# Shaping a nanobody against a DUF6036 protein

A tryptophan sits at the heart of this site, with a tyrosine one helical turn away and charged residues nearby. The target is a DUF6036 domain-containing protein from Sporomusaceae, possibly just one domain of it, and the binder is a nanobody.

Target sequence: MDSRAKIVLAAQIEDPLKRQMRVAAIIATELEQKGTQAVLVGGSAVEFYTVANYLTRDIDFVVTKPDHIGEVMTGLGFKNDSGTWYLPEYQQVVVEFPKGPLDGSWERVQKVIGPDGTSVNIISVEDILIDRASGIRFWNDPDEWVKYIMVGNYDRIDWEYLEQRARDLQCDAVIQTSKEWAKEKREIFRQDSGDLQAEAEKKS

Starting nanobody: EVQLVESGGGLVQPGRSLTLSCAASGFNFIITIMGWYRQAPGKQRELVAAILRKFTIDADSVKGRFTISRDNAKNSIYLQMNSLRPEDTALYYCAALPPGERGNYWGQGTQVTVSS

Folding the sequences together gives this model.
Amino acid sequence: MDSRAKIVLAAQIEDPLKRQMRVAAIIATELEQKGTQAVLVGGSAVEFYTVANYLTRDIDFVVTKPDHIGEVMTGLGFKNDSGTWYLPEYQQVVVEFPKGPLDGSWERVQKVIGPDGTSVNIISVEDILIDRASGIRFWNDPDEWVKYIMVGNYDRIDWEYLEQRARDLQCDAVIQTSKEWAKEKREIFRQDSGDLQAEAEKKS
Amino acid sequence: EVQLVESGGGLVQPGRSLTLSCAASGFNFIITIMGWYRQAPGKQRELVAAILRKFTIDADSVKGRFTISRDNAKNSIYLQMNSLRPEDTALYYCAALPPGERGNYWGQGTQVTVSS
Repeated sequence: MDSRAKIVLAAQIEDPLKRQMRVAAIIATELEQKGTQAVLVGGSAVEFYTVANYLTRDIDFVVTKPDHIGEVMTGLGFKNDSGTWYLPEYQQVVVEFPKGPLDGSWERVQKVIGPDGTSVNIISVEDILIDRASGIRFWNDPDEWVKYIMVGNYDRIDWEYLEQRARDLQCDAVIQTSKEWAKEKREIFRQDSGDLQAEAEKKS
Repeated sequence: EVQLVESGGGLVQPGRSLTLSCAASGFNFIITIMGWYRQAPGKQRELVAAILRKFTIDADSVKGRFTISRDNAKNSIYLQMNSLRPEDTALYYCAALPPGERGNYWGQGTQVTVSS
């Protein structure tokens, strides 16, 4: 089955999480065949690491070699509108390619494997936290997303790496304040995660 | 087009209760952090409470007195304000914080005045 046909089938999946993961995996595979690595960042990563799950229509990729984006996306049937890639017949599928390079560590990039063995790379939880903390420190963004990410991932975060990077980038105060909040609240979040698991199972 | 419409503000006596409502449209409500912020005269806007699904964040100054809730069927959030104090007097804003965008969407605000 050619990749364009795979995209059309993926776009028809009703469950937004399964749809977006399958579409992302197909795109990443095609880019990889052209020698370009793709990593989910931004809103995609925020949704992945929080209780909100991956329900948006937007897919945000940073790539190592942007030269092949146009060829791959056009070949898959996407159209471009001012930097946003969409499928004309399946408008719930939207892809963007924020400018690189990856603001983070390639060695810490995580591989997410779906139920059918497809995979896509995602920015580490530490590096998406730095991205959001920089927004708080330098643009006065609200801190709620950093808090939600931390409380949901508290025990898996490499705090030594995160805290050192935050000091290097002058957003360590934001990280420490949010860490103290998340440490206090993580037991409450674990109870709510059980409820979210049950709710996700109803949608599947 | 994002719309956030607050209601329920008014003049109330200290110790009384008030419920604020915010109706939302134009974005994916379920995946968005929704919140209440307030701004008193001469002060910066501050977080009162935020909610994502069932998990809430409350400011220390209102902990135990104010409760945020959401109704996904009505695309609405609420703020139950109990044991109101004169210090709670402010313009209260509904806010939406989508996961993919930097910044927020704000309503026009609803005035709450706590006075004898």

Nothing is measured in a lab: the structures are predicted, and each effect is judged by how the model scores the interface. Numbering runs sequentially along each chain, without an antibody scheme. Each round mutates the baseline, meaning the best design so far.

## Round 1: L52T

What happens when Leu52 in CDR2 becomes threonine?

The design ranks far lower, and leucine stays. Leu52 lies against target Val51, Trp145 and Tyr148, with a backbone hydrogen bond to Tyr148. The variant cannot be placed reliably, perhaps because a shorter, polar side chain covers this hydrophobic patch poorly.

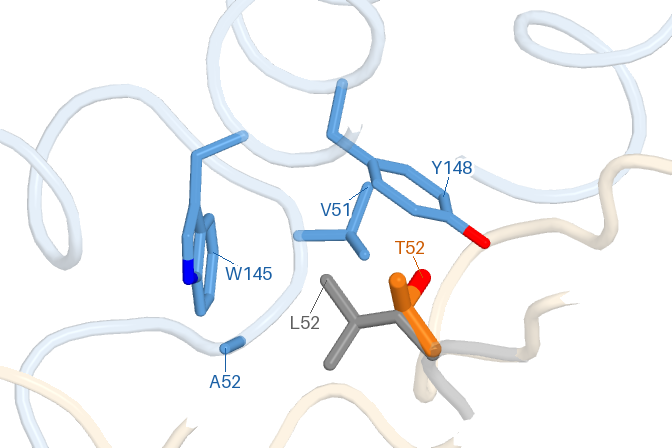
L52T overlaid on the earlier pose, with the old side chain gray, the new one orange, and target residues including Trp145 and Tyr148 blue. These views use one predicted model apiece and draw its polar contacts as dashes; a bond that most other predictions lack is treated as absent in the text.

## Round 2: G103H

How does histidine fare in place of Gly103 in CDR3?

Predicted affinity rises, and His103 joins the baseline. Glycine has no consistent partner, while histidine grazes target Asp141, and binder Ile31 gains contact with target Val51. These small changes do not clearly explain the gain.

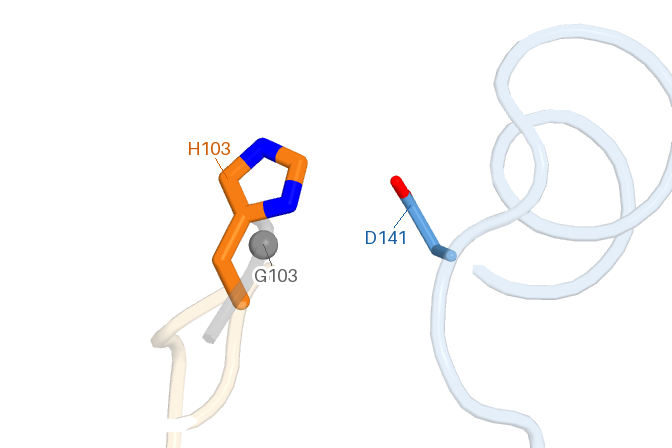
G103H beside target Asp141.

## Round 3: R53D and R102E

What if Arg53 in CDR2 and Arg102 in CDR3 both turn acidic?

The variant is predicted to bind far worse and is dropped. In the baseline, Arg53 touches target Leu196, and Arg102 forms salt bridges with target Asp131 and Asp141. No dependable pose emerges afterward. Repulsion from those aspartates is plausible, but neither mutation can be blamed alone.

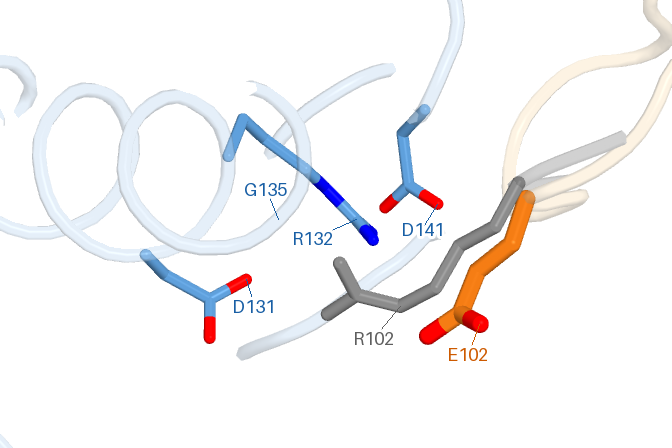
R102E overlaid on the earlier pose, near target Asp131, Arg132 and Asp141.

## Round 4: I33V and E101S

What comes of pairing valine at CDR1 position 33 with serine at CDR3 position 101?

The pair ranks higher and is carried forward. Val33 keeps isoleucine's contacts with target Glu144, Trp145 and Tyr148. Glu101 brushes target Arg57 and Trp145, whereas Ser101 brushes Arg132 and Trp145. Elsewhere, binder Arg53 gains a salt bridge to target Asp192, Leu97 reaches target Glu144, and Gly100 makes a backbone hydrogen bond to target Arg132. Smaller side chains may let the loops settle, though the credit cannot be divided.

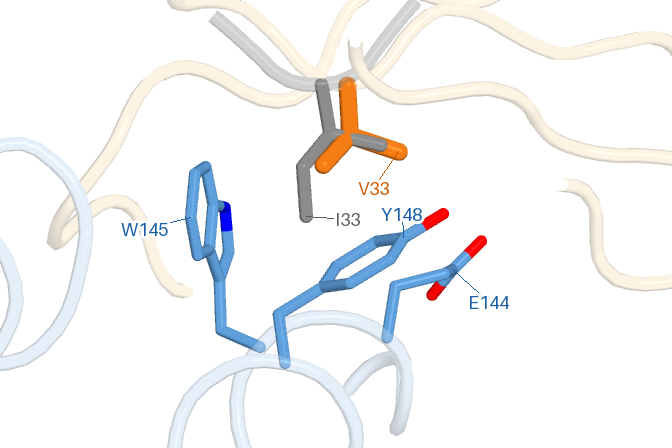
I33V with target Glu144, Trp145 and Tyr148.

## Round 5: F55W

How does tryptophan compare with Phe55 in CDR2?

It is far inferior by the score, so the baseline holds. Phe55 nestles among target Tyr148, Ile188, Phe189 and Asp192. With tryptophan the binding pose is uncertain, and the double ring may be too bulky for this pocket.

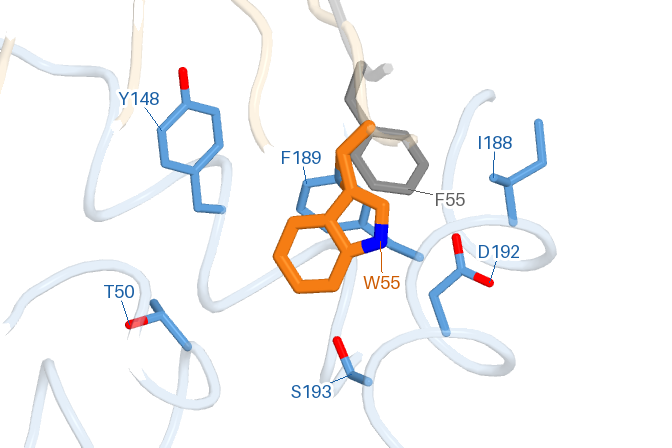
F55W among target Tyr148, Ile188, Phe189 and Asp192.

## Round 6: S101R

What does arginine do in place of Ser101 in CDR3?

Predicted affinity falls sharply, and serine stays. Where serine makes only glancing contacts, arginine forms a salt bridge and a hydrogen bond with target Asp131, but also presses against the positive target Arg132. Binder Arg102 loses its own bridge to Asp131, and binder Gly100 its bond to Arg132. The new charge seems to compete with existing interactions.

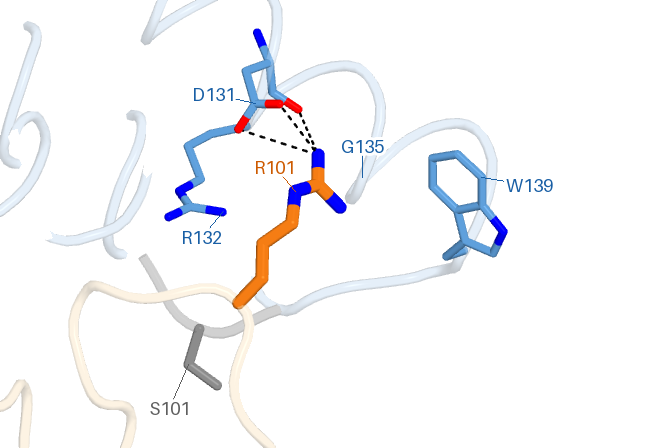
S101R near target Asp131 and Arg132, with the old binder overlaid on the new pose.

## Round 7: H103G

What if His103 in CDR3 returns to glycine?

The design ranks much lower, so histidine is retained. A faint contact with target Asp141 gives way to one with Pro142, and binder Arg102 stops resting on target Arg132. The contacts explain little, but glycine's flexibility may loosen the loop.

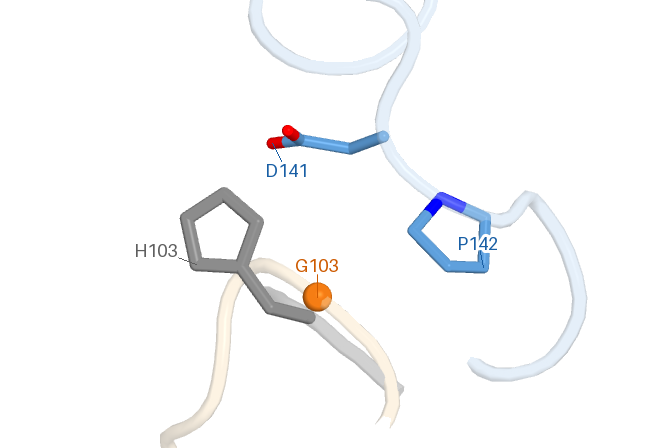
H103G beside target Asp141 and Pro142.

## Round 8: L52K and N104D

How do lysine at CDR2 position 52 and aspartate at CDR3 position 104 fare together?

Predicted affinity is far lower, and both are discarded. Leu52 covers target Trp145 and Tyr148, while Asn104 only skims target Pro142. The variant has no trustworthy pose. Losing a hydrophobic residue at 52 would fit round 1, but Asp104 may contribute too.

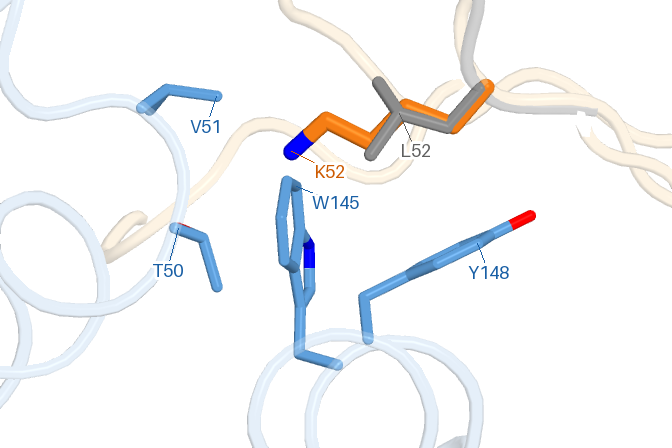
L52K overlaid on the earlier pose, near target Val51, Trp145 and Tyr148.

## Round 9: F55V

What follows when Phe55 in CDR2 becomes valine?

The design is predicted to bind better and becomes the baseline. Val55 keeps the backbone hydrogen bond to target Tyr148 and the contacts with Tyr148, Ile188 and Phe189, trading Asp192 for Trp181 and Lys185. Binder Thr56 also gains hydrogen bonds to those last two. A compact side chain probably lets the loop approach this helix more closely.

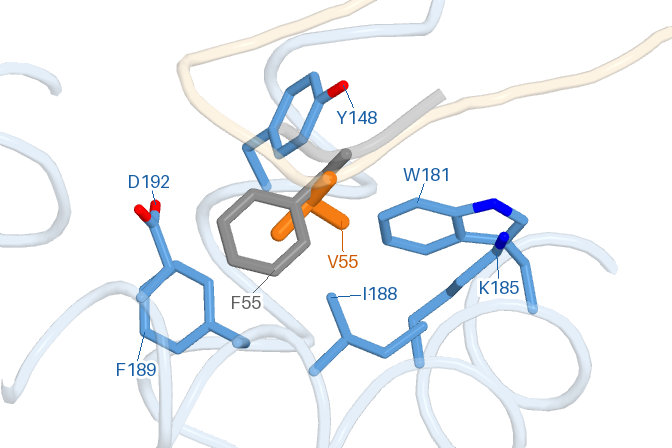
F55V among target Tyr148, Trp181, Lys185, Ile188 and Phe189.

## Round 10: R53L

What is the effect of leucine replacing Arg53 in CDR2?

Predicted affinity falls steeply, so arginine remains. Arg53 lies along target Asp192 and Leu196 and forms a salt bridge with the aspartate. The model cannot place the variant with confidence, and the missing charge pair is a likely reason.

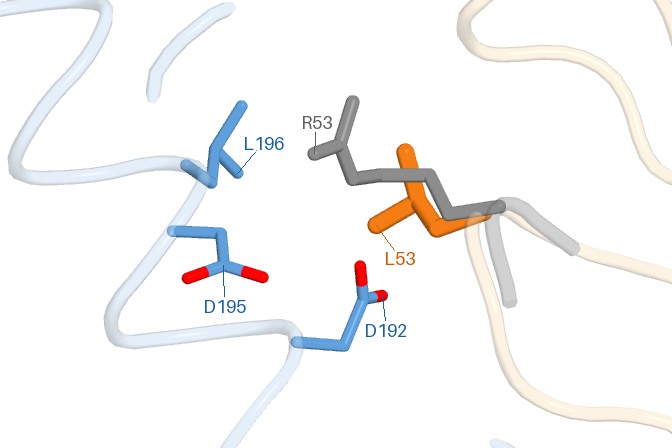
R53L overlaid on the earlier pose, near target Asp192, Asp195 and Leu196.

## Round 11: I57F

How does phenylalanine compare with Ile57 in CDR2?

It ranks lower and is set aside. Isoleucine touches target Glu144, Lys147, Tyr148 and Trp181, while the ring keeps only Lys147 and Trp181. Binder Thr56 loses some hydrogen bonding, suggesting that the extra bulk shifts the loop.

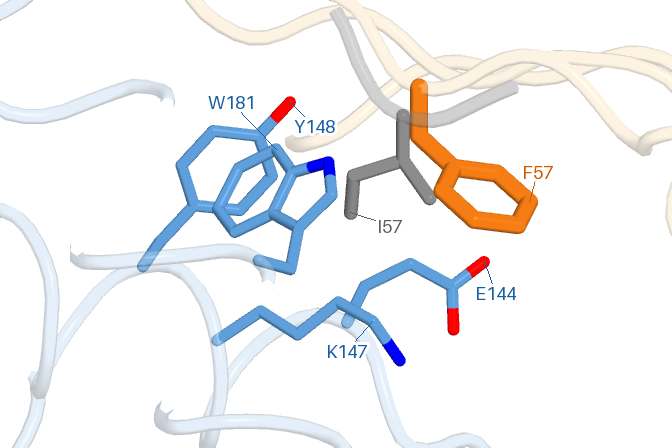
I57F with target Glu144, Lys147, Tyr148 and Trp181.

## Round 12: L97F

What if Leu97 in CDR3 becomes phenylalanine?

The variant is predicted to bind much worse, and leucine stays. The ring still meets target Pro142 and Glu144, and the backbone hydrogen bond to Trp145 survives, but packing against that tryptophan is lost. Binder Thr56 and Gly100 lose hydrogen bonds too, so leucine's shape may help seat both loops.

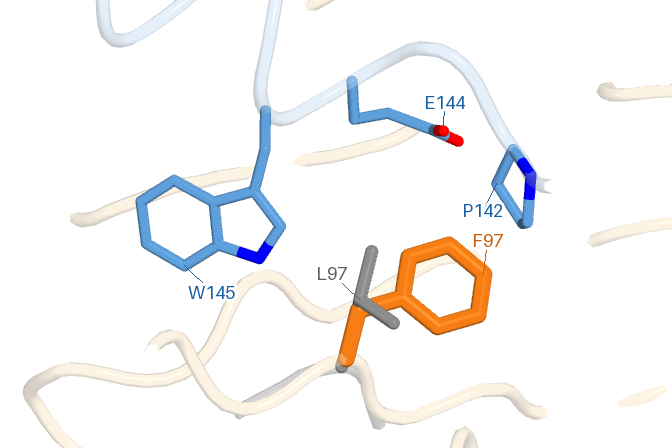
L97F with target Pro142, Glu144 and Trp145.

## Round 13: V55Y

How does tyrosine fare in place of Val55 in CDR2?

By the score it is far inferior, leaving valine in place. Tyrosine retains target Tyr148 and Phe189 but gives up Trp181, Lys185 and Ile188, and binder Arg53 loses its salt bridge. Together with the other substitutions here, this suggests that aromatic rings fit less well than valine.

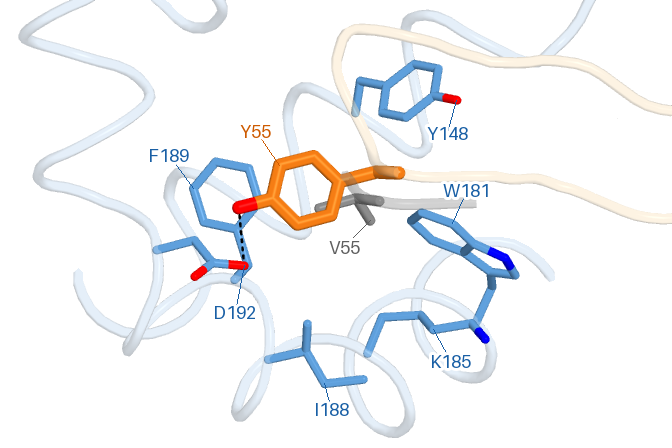
V55Y among target Tyr148, Trp181, Lys185, Ile188 and Phe189.

## Round 14: P99Y and R102Y

What happens with tyrosines at CDR3 positions 99 and 102?

The design ranks far lower, and neither is kept. Pro99 rests on target Glu47, Val51 and Trp145. Tyr99 trades Val51 for target Arg57 and adds hydrogen bonds to target Glu47 and Thr56. Tyr102 touches target Arg132 and Asp141 but lacks arginine's salt bridges. Lost charge pairing, lost proline rigidity or both may outweigh the new bonds.

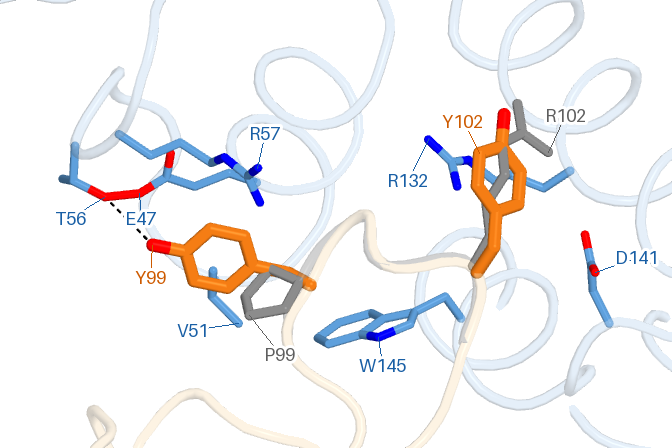
P99Y and R102Y with target Glu47, Thr56, Arg132, Asp141 and Trp145.

## Round 15: V33M and I51F

What comes of methionine at CDR1 position 33 with phenylalanine at CDR2 position 51?

Predicted affinity is much lower, and the baseline stands. Val33 sits against target Glu144, Trp145 and Tyr148, while Ile51 hardly reaches Tyr148. No reliable pose results. Crowding is a possible cause, but the two effects cannot be separated.

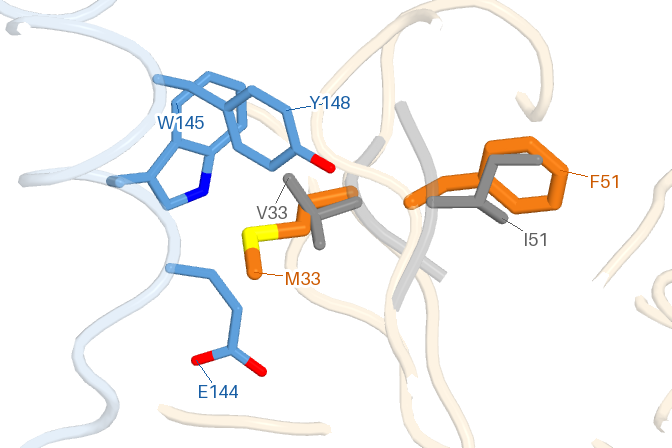
V33M and I51F overlaid on the earlier pose, near target Glu144, Trp145 and Tyr148.

## What does this target want from a binder?

The best design comes from round 9. It carries I33V, F55V, E101S and G103H, and ranks far higher than the start.

Final nanobody: EVQLVESGGGLVQPGRSLTLSCAASGFNFIITVMGWYRQAPGKQRELVAAILRKVTIDADSVKGRFTISRDNAKNSIYLQMNSLRPEDTALYYCAALPPGSRHNYWGQGTQVTVSS

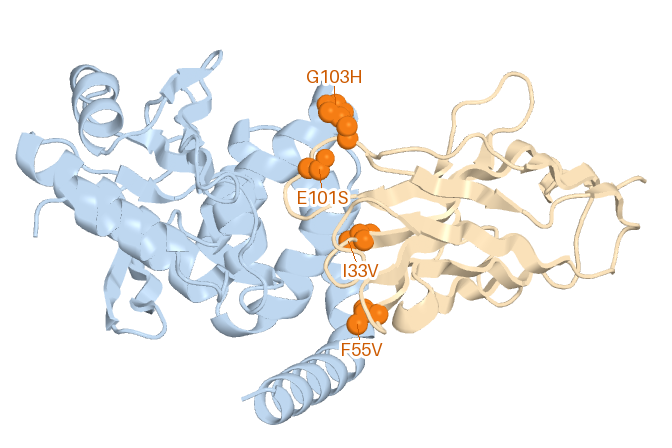
The final complex, with the target pale blue, the binder pale orange and the changed side chains as orange spheres.

The predictions favor aliphatic side chains of modest size around target Trp145 and Tyr148, supplied by binder Val33, Leu52, Val55, Ile57 and Leu97. At the edges they favor positive charges facing aspartates: binder Arg53 with target Asp192 and, less certainly because it only changes alongside other mutations, binder Arg102 with target Asp131 and Asp141. They also prefer histidine to glycine at binder position 103, despite its slight contact.

On the binder, they argue against aromatic rings at 55, 57 and 97, a polar residue at 52, leucine at 53 and arginine at 101. Preserving the existing packing and hydrogen bonds appears to matter more than adding bulk or an isolated new bond.